Researcher: The target is the transcriptional regulator CtsR from Bacillota.

Target sequence: MAQLSDTIERFIKELMEEDAQIELKRNELAQHFGCAPSQINYVLATRFSVDHGYIIESRRGGGGFVRIVRMTHPGGSTLLDALLNRVGTEIDEESANAIIVLLFERKLITKNEAMLMRSAVAKNALALPVSAKNVLRAAVMRNMLSQVFRNLEEDSRHDV

Starting binder: SRRRVRRLFRRVLRALRRLKREYPGIPDSDPRVQRLVEEFRAIAEAHRDEIDPEELLHQARVLIYYLGGPSAAADEFVAEYQ

A model of the two together, with the target as the first chain:
């Protein structure tokens, strides 16, 4: 029923609160609400889509987890702000690549741009002590993401 | 005031989430869990006259979720404060 979908949607938003992202297990949500897992998938697909300002990420086949990322931060922030918050002060190569793949799958960057971005954040591009690699990778990611969204904004305003 | 009361609930619920993540499988009888549940109840009682019942229901659903219970148990929780 629509009331159950609304209740589930409100619940997930309460779990997220001010956070730009949250990680959930689909089966735990289904068990909590006493509903089929397909109902949870339906709510995620219809209420937490890109059109509603969210990105849904599936990790590499681990445990039925889903990550929900808010494109708009509290206070009217953009998708860029949500991604910058996910990058944080440190990010490992796997997590950085996941963001790059998501941008490509959503057609926000080209294949060539994705390949260049992955090369820039790979461990062999960051010739630093292990303790410093994740901090530098986060800084590189922030610069690339900012430029990607600046380019997208300029392209949308300029059609010549 | 609704924002302030909501923030009080959220602080307790974040602490419960953190405890459950640090100690997976921690029983509800653990004193640390019980203290947080009691704190949640204290906030509800202290602000009984100003809490929107629908808001309390939503916060209680999150509490019950972290305790591993069904969403319907939140309705019983809220009934104490109506």
């Amino acid at each position: 029923m629509a009331q159950l979908s609304d209740t589930i949607e409100r619940f997930i938003k309460e779990l997220m609160e001010e956070d730009a992202q949250i990680e959930l297990k689909r089966n735990e949500l289904a068990q909590h609400f006493g509903c089929a897992p397909s109902q949870i998938n339906y709510v995620l697909a219809t209420r937490f889509s890109v059109d509603h300002g969210y990105i849904i990420e599936s990790r590499r086949g681990g445990g039925g987890f889903v990550r929900i990322v808010r494109m708009t931060h509290p206070g009217g922030s953009t998708l860029l702000d949500a991604l910058l918050n996910r990058v944080g002060t440190e990010i490992d190569e796997e997590s950085a690549n996941a963001i790059i793949v998501l941008l490509f799958e959503r057609k926000l960057i080209t294949k060539n741009e994705a390949m260049l971005m992955r090369s820039a954040v790979a461990k062999n591009a960051l010739a630093l002590p292990v303790s410093a690699k994740n901090v530098l990778r986060a800084a590189v990611m922030r610069n690339m993401l900012s430029q990607v969204f600046r380019n997208l904004e300029e392209d949308s305003r300029h059609d010549v | 005031s609704r924002r302030r009361v909501r923030r009080l609930f959220r602080r307790v619920l974040r602490a419960l989430r953190r405890l459950k993540r640090e100690y997976p499988g921690i029983p509800d009888s653990d004193p640390r869990v019980q203290r947080l549940v009691e704190e949640f109840r204290a906030i509800a009682e202290a602000h009984r006259d100003e809490i929107d019942p629908e808001e309390l229901l939503h916060q209680a659903r999150v509490l019950i979720y972290y305790l591993g219970g069904p969403s319907a148990a939140a309705d019983e929780f809220v009934a104490e404060y109506q």

Modeller: All structures and outcomes here come from prediction, not laboratory measurement.

Researcher: The first step combines H58N and V62I in the binder's third helix. H58 rests against target R10 and E14, and V62 against target F11 and L15. Would dropping this pair mean missing a better binder?

Modeller: Yes, predicted binding improves, making this the current lead. N58 keeps both contacts, and I62 adds target E14. Isoleucine's extra carbon may fill the space better, though either replacement could be responsible.

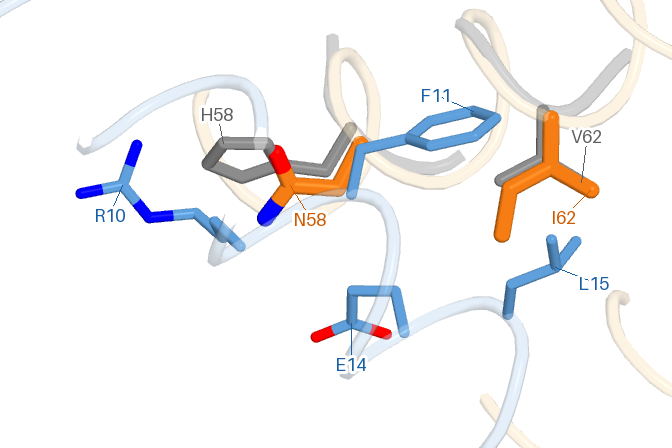
H58N and V62I beside target R10, F11, E14 and L15, with old side chains gray, new ones orange and target residues blue. Throughout, dashed lines are the polar contacts of just the one model drawn; only those that persist from model to model count as bonds in the text.

Researcher: Next come Q59L, Y65I and P70A. Q59 hydrogen-bonds to target E14, Y65 lies against target F11, E28, L29 and H32, and P70 grazes that histidine. Is this a downgrade?

Modeller: Yes, a large predicted one, with no reliable binding arrangement. Losing the broad ring at 65 is a plausible cause, but the effects can't be separated.

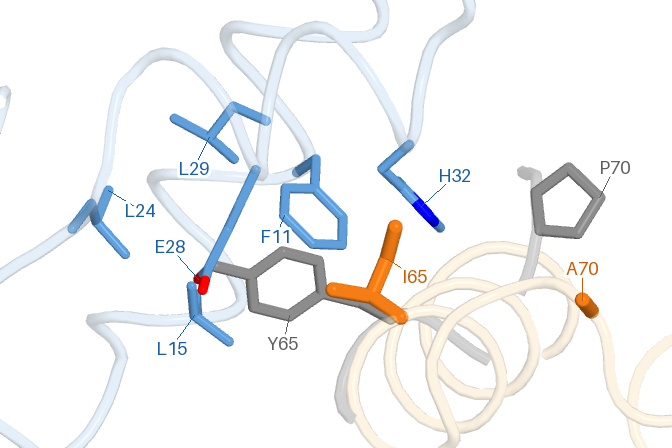
Y65I and P70A laid onto the earlier pose, near target F11, E28, L29 and H32.

Researcher: Would I64F, Y65L and S71P hurt the grip? Besides Y65's contacts, I64 touches target H32, while S71 meets target H32 and F33 and hydrogen-bonds to H32, backbone to backbone.

Modeller: Yes, modelled binding drops sharply and placement becomes uncertain. Leucine lacks the ring, proline cannot donate a backbone hydrogen bond, and phenylalanine may crowd position 64. Any could contribute.

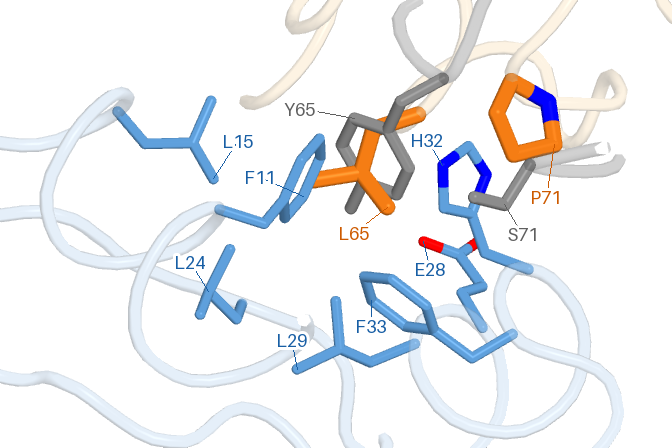
Y65L and S71P near target F11, L29, H32 and F33.

Researcher: Binder R61 leans on target F11. Would I miss anything by skipping R61D?

Modeller: No, predicted binding is far worse, with no dependable pose. Arginine's long hydrocarbon stem can cover an aromatic ring, which short, negatively charged aspartate probably cannot.

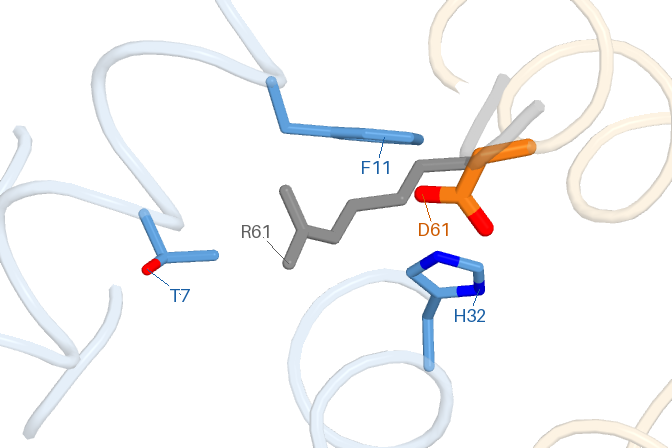
R61D beside target T7, F11 and H32.

Researcher: E54Y and S71Q alter E54, which forms a salt bridge with target R10, and S71, beside target H32 and F33. Is that a step down?

Modeller: No, computationally it's a lateral move, so the current lead stays. Y54 has no stable target contact, and Q71 retains serine's contacts. Binder N58 slips off target R10, and Y66 off target L15. The salt bridge seems dispensable, and a backbone bond needn't depend on serine.

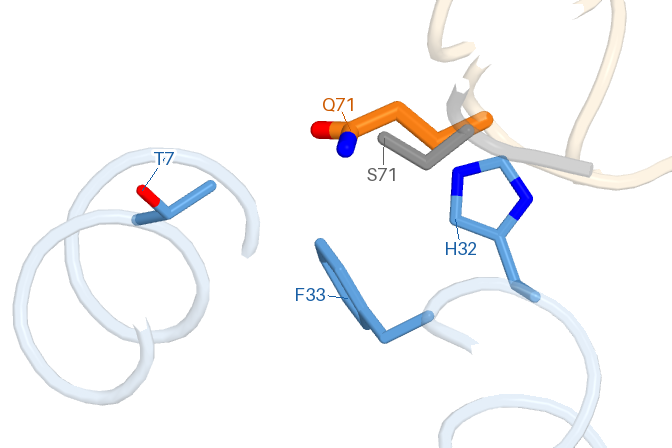
S71Q with target T7, H32 and F33.

Researcher: Would R61I with Y66N loosen the hold? The old residues cover target F11 and L15, respectively.

Modeller: Yes, severely in the prediction, which finds no convincing pose. Isoleucine has less reach than arginine, and polar asparagine is a poor partner for leucine, so both contacts may suffer.

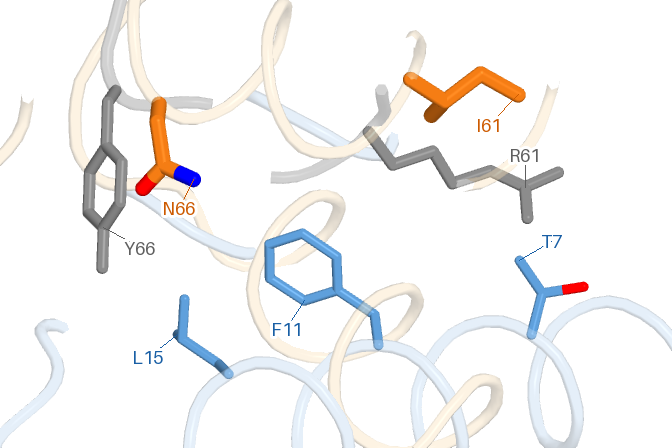
R61I and Y66N overlaid on the earlier pose, with target T7, F11 and L15.

Researcher: Y65N alone replaces the ring lying against target F11, E28, L29 and H32. Is it worth keeping?

Modeller: No, expected binding falls steeply, and the binder has no clear placement. This isolates position 65: a small polar side chain apparently cannot cover that largely hydrophobic patch.

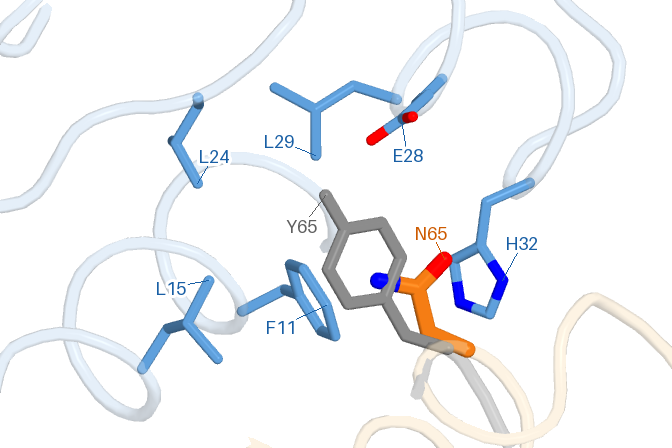
Y65N superimposed on the earlier pose, near target F11, E28, L29 and H32.

Researcher: In the binder's first helix, R7 brushes target E18 and R14 forms a salt bridge with it. Are R7K and R14S a downgrade?

Modeller: No, predicted binding is about level, and the current lead is unchanged. K7 makes no lasting contact, while S14 hydrogen-bonds to target E18. A neutral polar partner seems sufficient there.

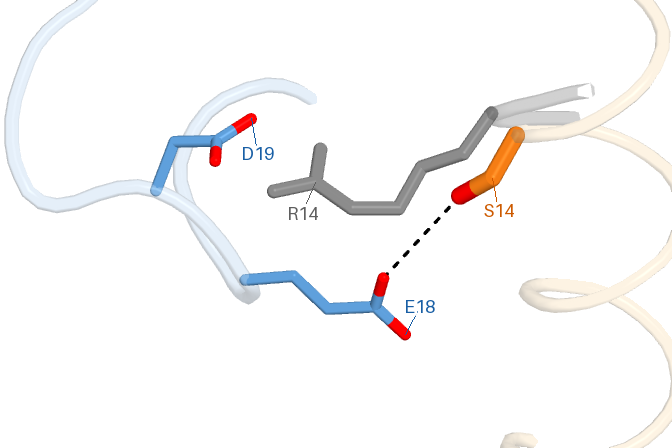
R14S near target E18 and D19.

Researcher: Binder R10 hydrogen-bonds to the backbone of target E14 and L15, and Y65 still covers the patch around target F11. Would R10W with Y65D hurt?

Modeller: Yes, modelled binding is much weaker, without a trustworthy pose. Aspartate would put negative charge against hydrophobic residues and near target E28. Tryptophan's share of the loss is unknown.

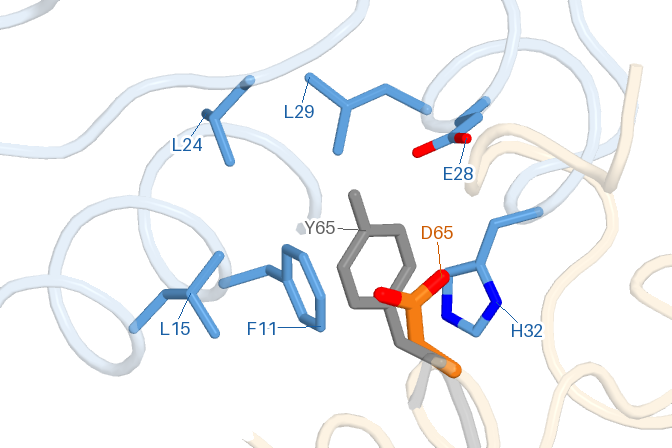
Y65D laid onto the earlier pose, beside target F11, E28, L29 and H32.

Researcher: Y65F and Y66F remove the hydroxyls from the rings on that patch and on target L15. Would discarding them cost me a better binder?

Modeller: Yes, predicted binding improves, and this becomes the current lead. Both rings keep their contacts. Binder N58 gains a hydrogen bond to target R10's backbone and Q59 settles against target E14, though binder R6 and R17 each lose a contact. Phenylalanine may preserve the packing without the cost of burying a hydroxyl, but neither replacement earns individual credit.

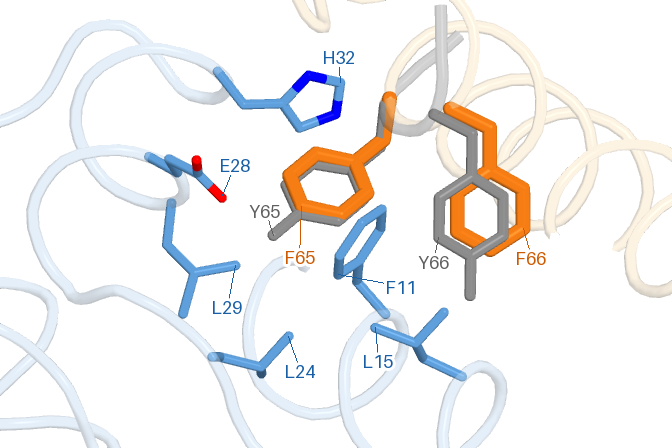
Y65F and Y66F among target F11, L15, E28, L29 and H32.

Researcher: S71, in the binder's fourth helix, touches target H32 and F33 and uses its backbone to bond with H32. Is S71A a downgrade?

Modeller: No, a computed upgrade, and the new current lead. Alanine keeps all those contacts, while binder R10 loses a salt bridge to target E17. The contacts don't explain the gain; perhaps alanine favors the helix or suits the neighboring rings.

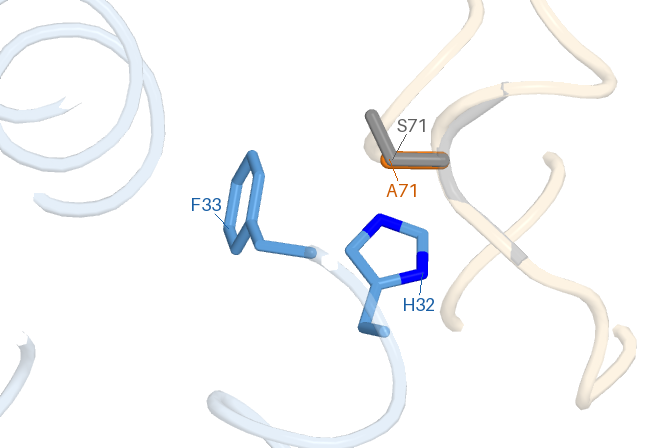
S71A against target H32 and F33.

Researcher: R61 now contacts target T7 and F11, with a backbone hydrogen bond to target H32. Would R61Y weaken the grip?

Modeller: Yes, greatly, according to the prediction. Tyrosine keeps those contacts and the bridge to target E17 returns, but binder N58 and A71 each lose a hydrogen bond, and Q59 its packing on target E14. The rigid ring may push its neighbors out of position.

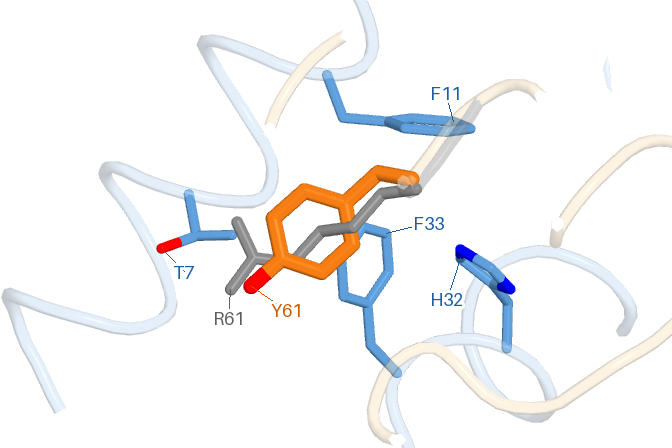
R61Y with target T7, F11, H32 and F33.

Researcher: F65 spans target F11, E28, L29 and H32, while P70 just reaches that histidine. Should F65V with P70Q stay on the panel?

Modeller: No, predicted binding declines drastically, leaving the pose unresolved. Valine is probably too small, consistent with the other non-aromatic replacements at 65, although P70Q may contribute.

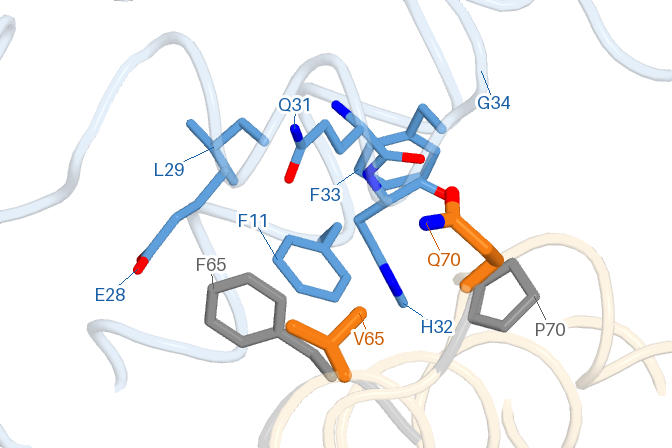
F65V and P70Q on the earlier pose, near target F11, L29, H32 and F33.

Researcher: Consider I62V, F66Y and A71V. I62 meets target F11, E14 and L15, F66 meets target L15, and A71 adjoins target H32 and F33. A downgrade?

Modeller: Yes, a major one in the model, with no credible pose. Two replacements restore residues that earlier designs tolerated, casting suspicion on branched valine crowding position 71, but nothing isolates it.

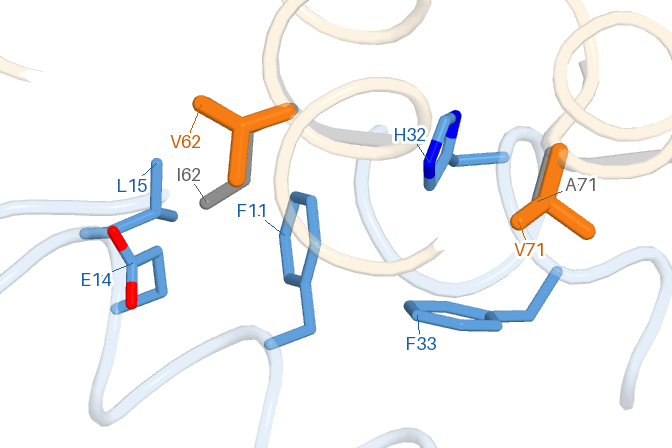
I62V and A71V near target F11, E14, L15, H32 and F33.

Researcher: Would R3A, V37I and Q59F hurt? Binder R3 and V37 have no persistent target contacts; Q59 touches and hydrogen-bonds to target E14.

Modeller: No, predicted binding improves, so this becomes the current lead. A3 and I37 still make no steady contact. F59 gives up the hydrogen bond but stays against target E14, perhaps covering its hydrocarbon portion. Binder R10 trades a salt bridge with target E18 for one with E14, and binder R6 loses its bridges. The gain belongs to the trio.

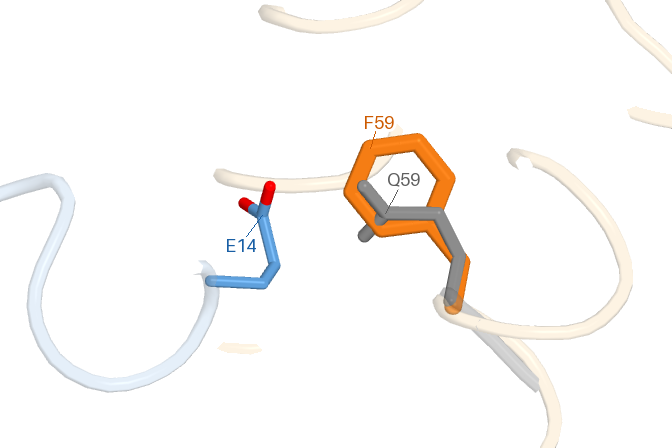
Q59F beside target E14.

Researcher: R61L replaces the arginine touching target T7, F11 and H32. Would dropping it mean missing an improvement?

Modeller: No, expected binding declines. Leucine keeps target F11 and the backbone bond to H32, and gains F33 but loses T7. Binder A71 also loses a hydrogen bond to target H32. Arginine's length and flexibility together seem hard to replace.

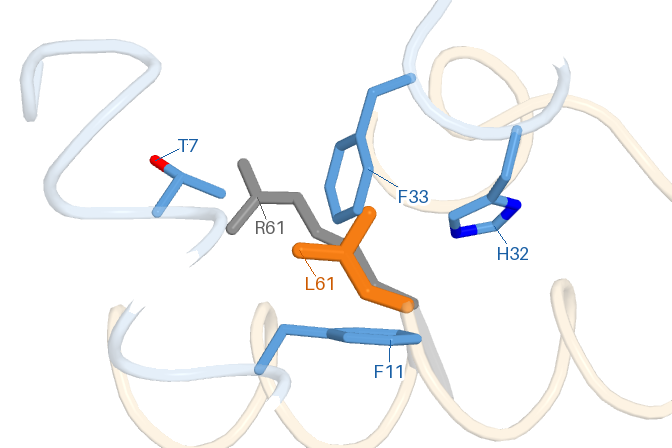
L61 and the original R61 beside target T7, F11, H32 and F33.

Researcher: Which design is best overall?

Modeller: The one carrying R3A, V37I, H58N, Q59F, I62V's reverse, V62I, along with Y65F, Y66F and S71A. It has a confidently modelled interface and far better predicted binding than the start.

Final binder: SRARVRRLFRRVLRALRRLKREYPGIPDSDPRVQRLIEEFRAIAEAHRDEIDPEELLNFARILIFFLGGPAAAADEFVAEYQ

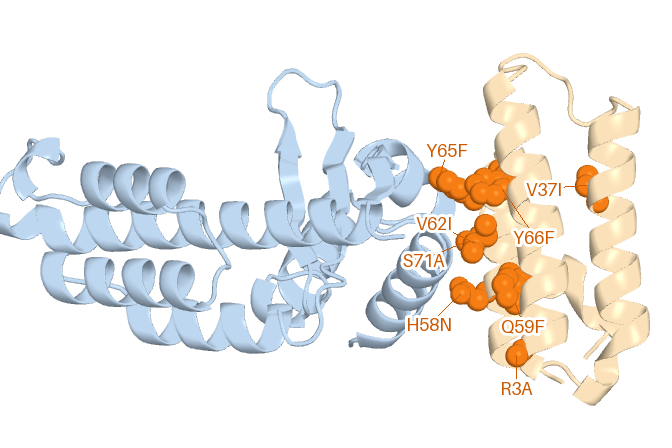
The final complex, with the target pale blue, the binder pale orange and side chains that differ from the start as orange spheres.

Researcher: What does this target want from a binder?

Modeller: The predictions favor hydrophobic coverage of target F11, L15, L29 and H32, mainly from the binder's third helix: an aromatic ring at 65, best as phenylalanine alongside F66, with isoleucines at 62 and 64. They favor long, flexible arginine at 61, against target T7 and F11, and alanine at 71, against target H32 and F33, with backbone bonds from binder G69 and A71 to H32.

Binder N58 bonds to the target backbone and F59 covers target E14, though neither is tested alone. Individual peripheral salt bridges appear negotiable. The predictions argue against replacing R61 or losing the ring at 65 and, less certainly, against asparagine at 66 and proline or valine at 71.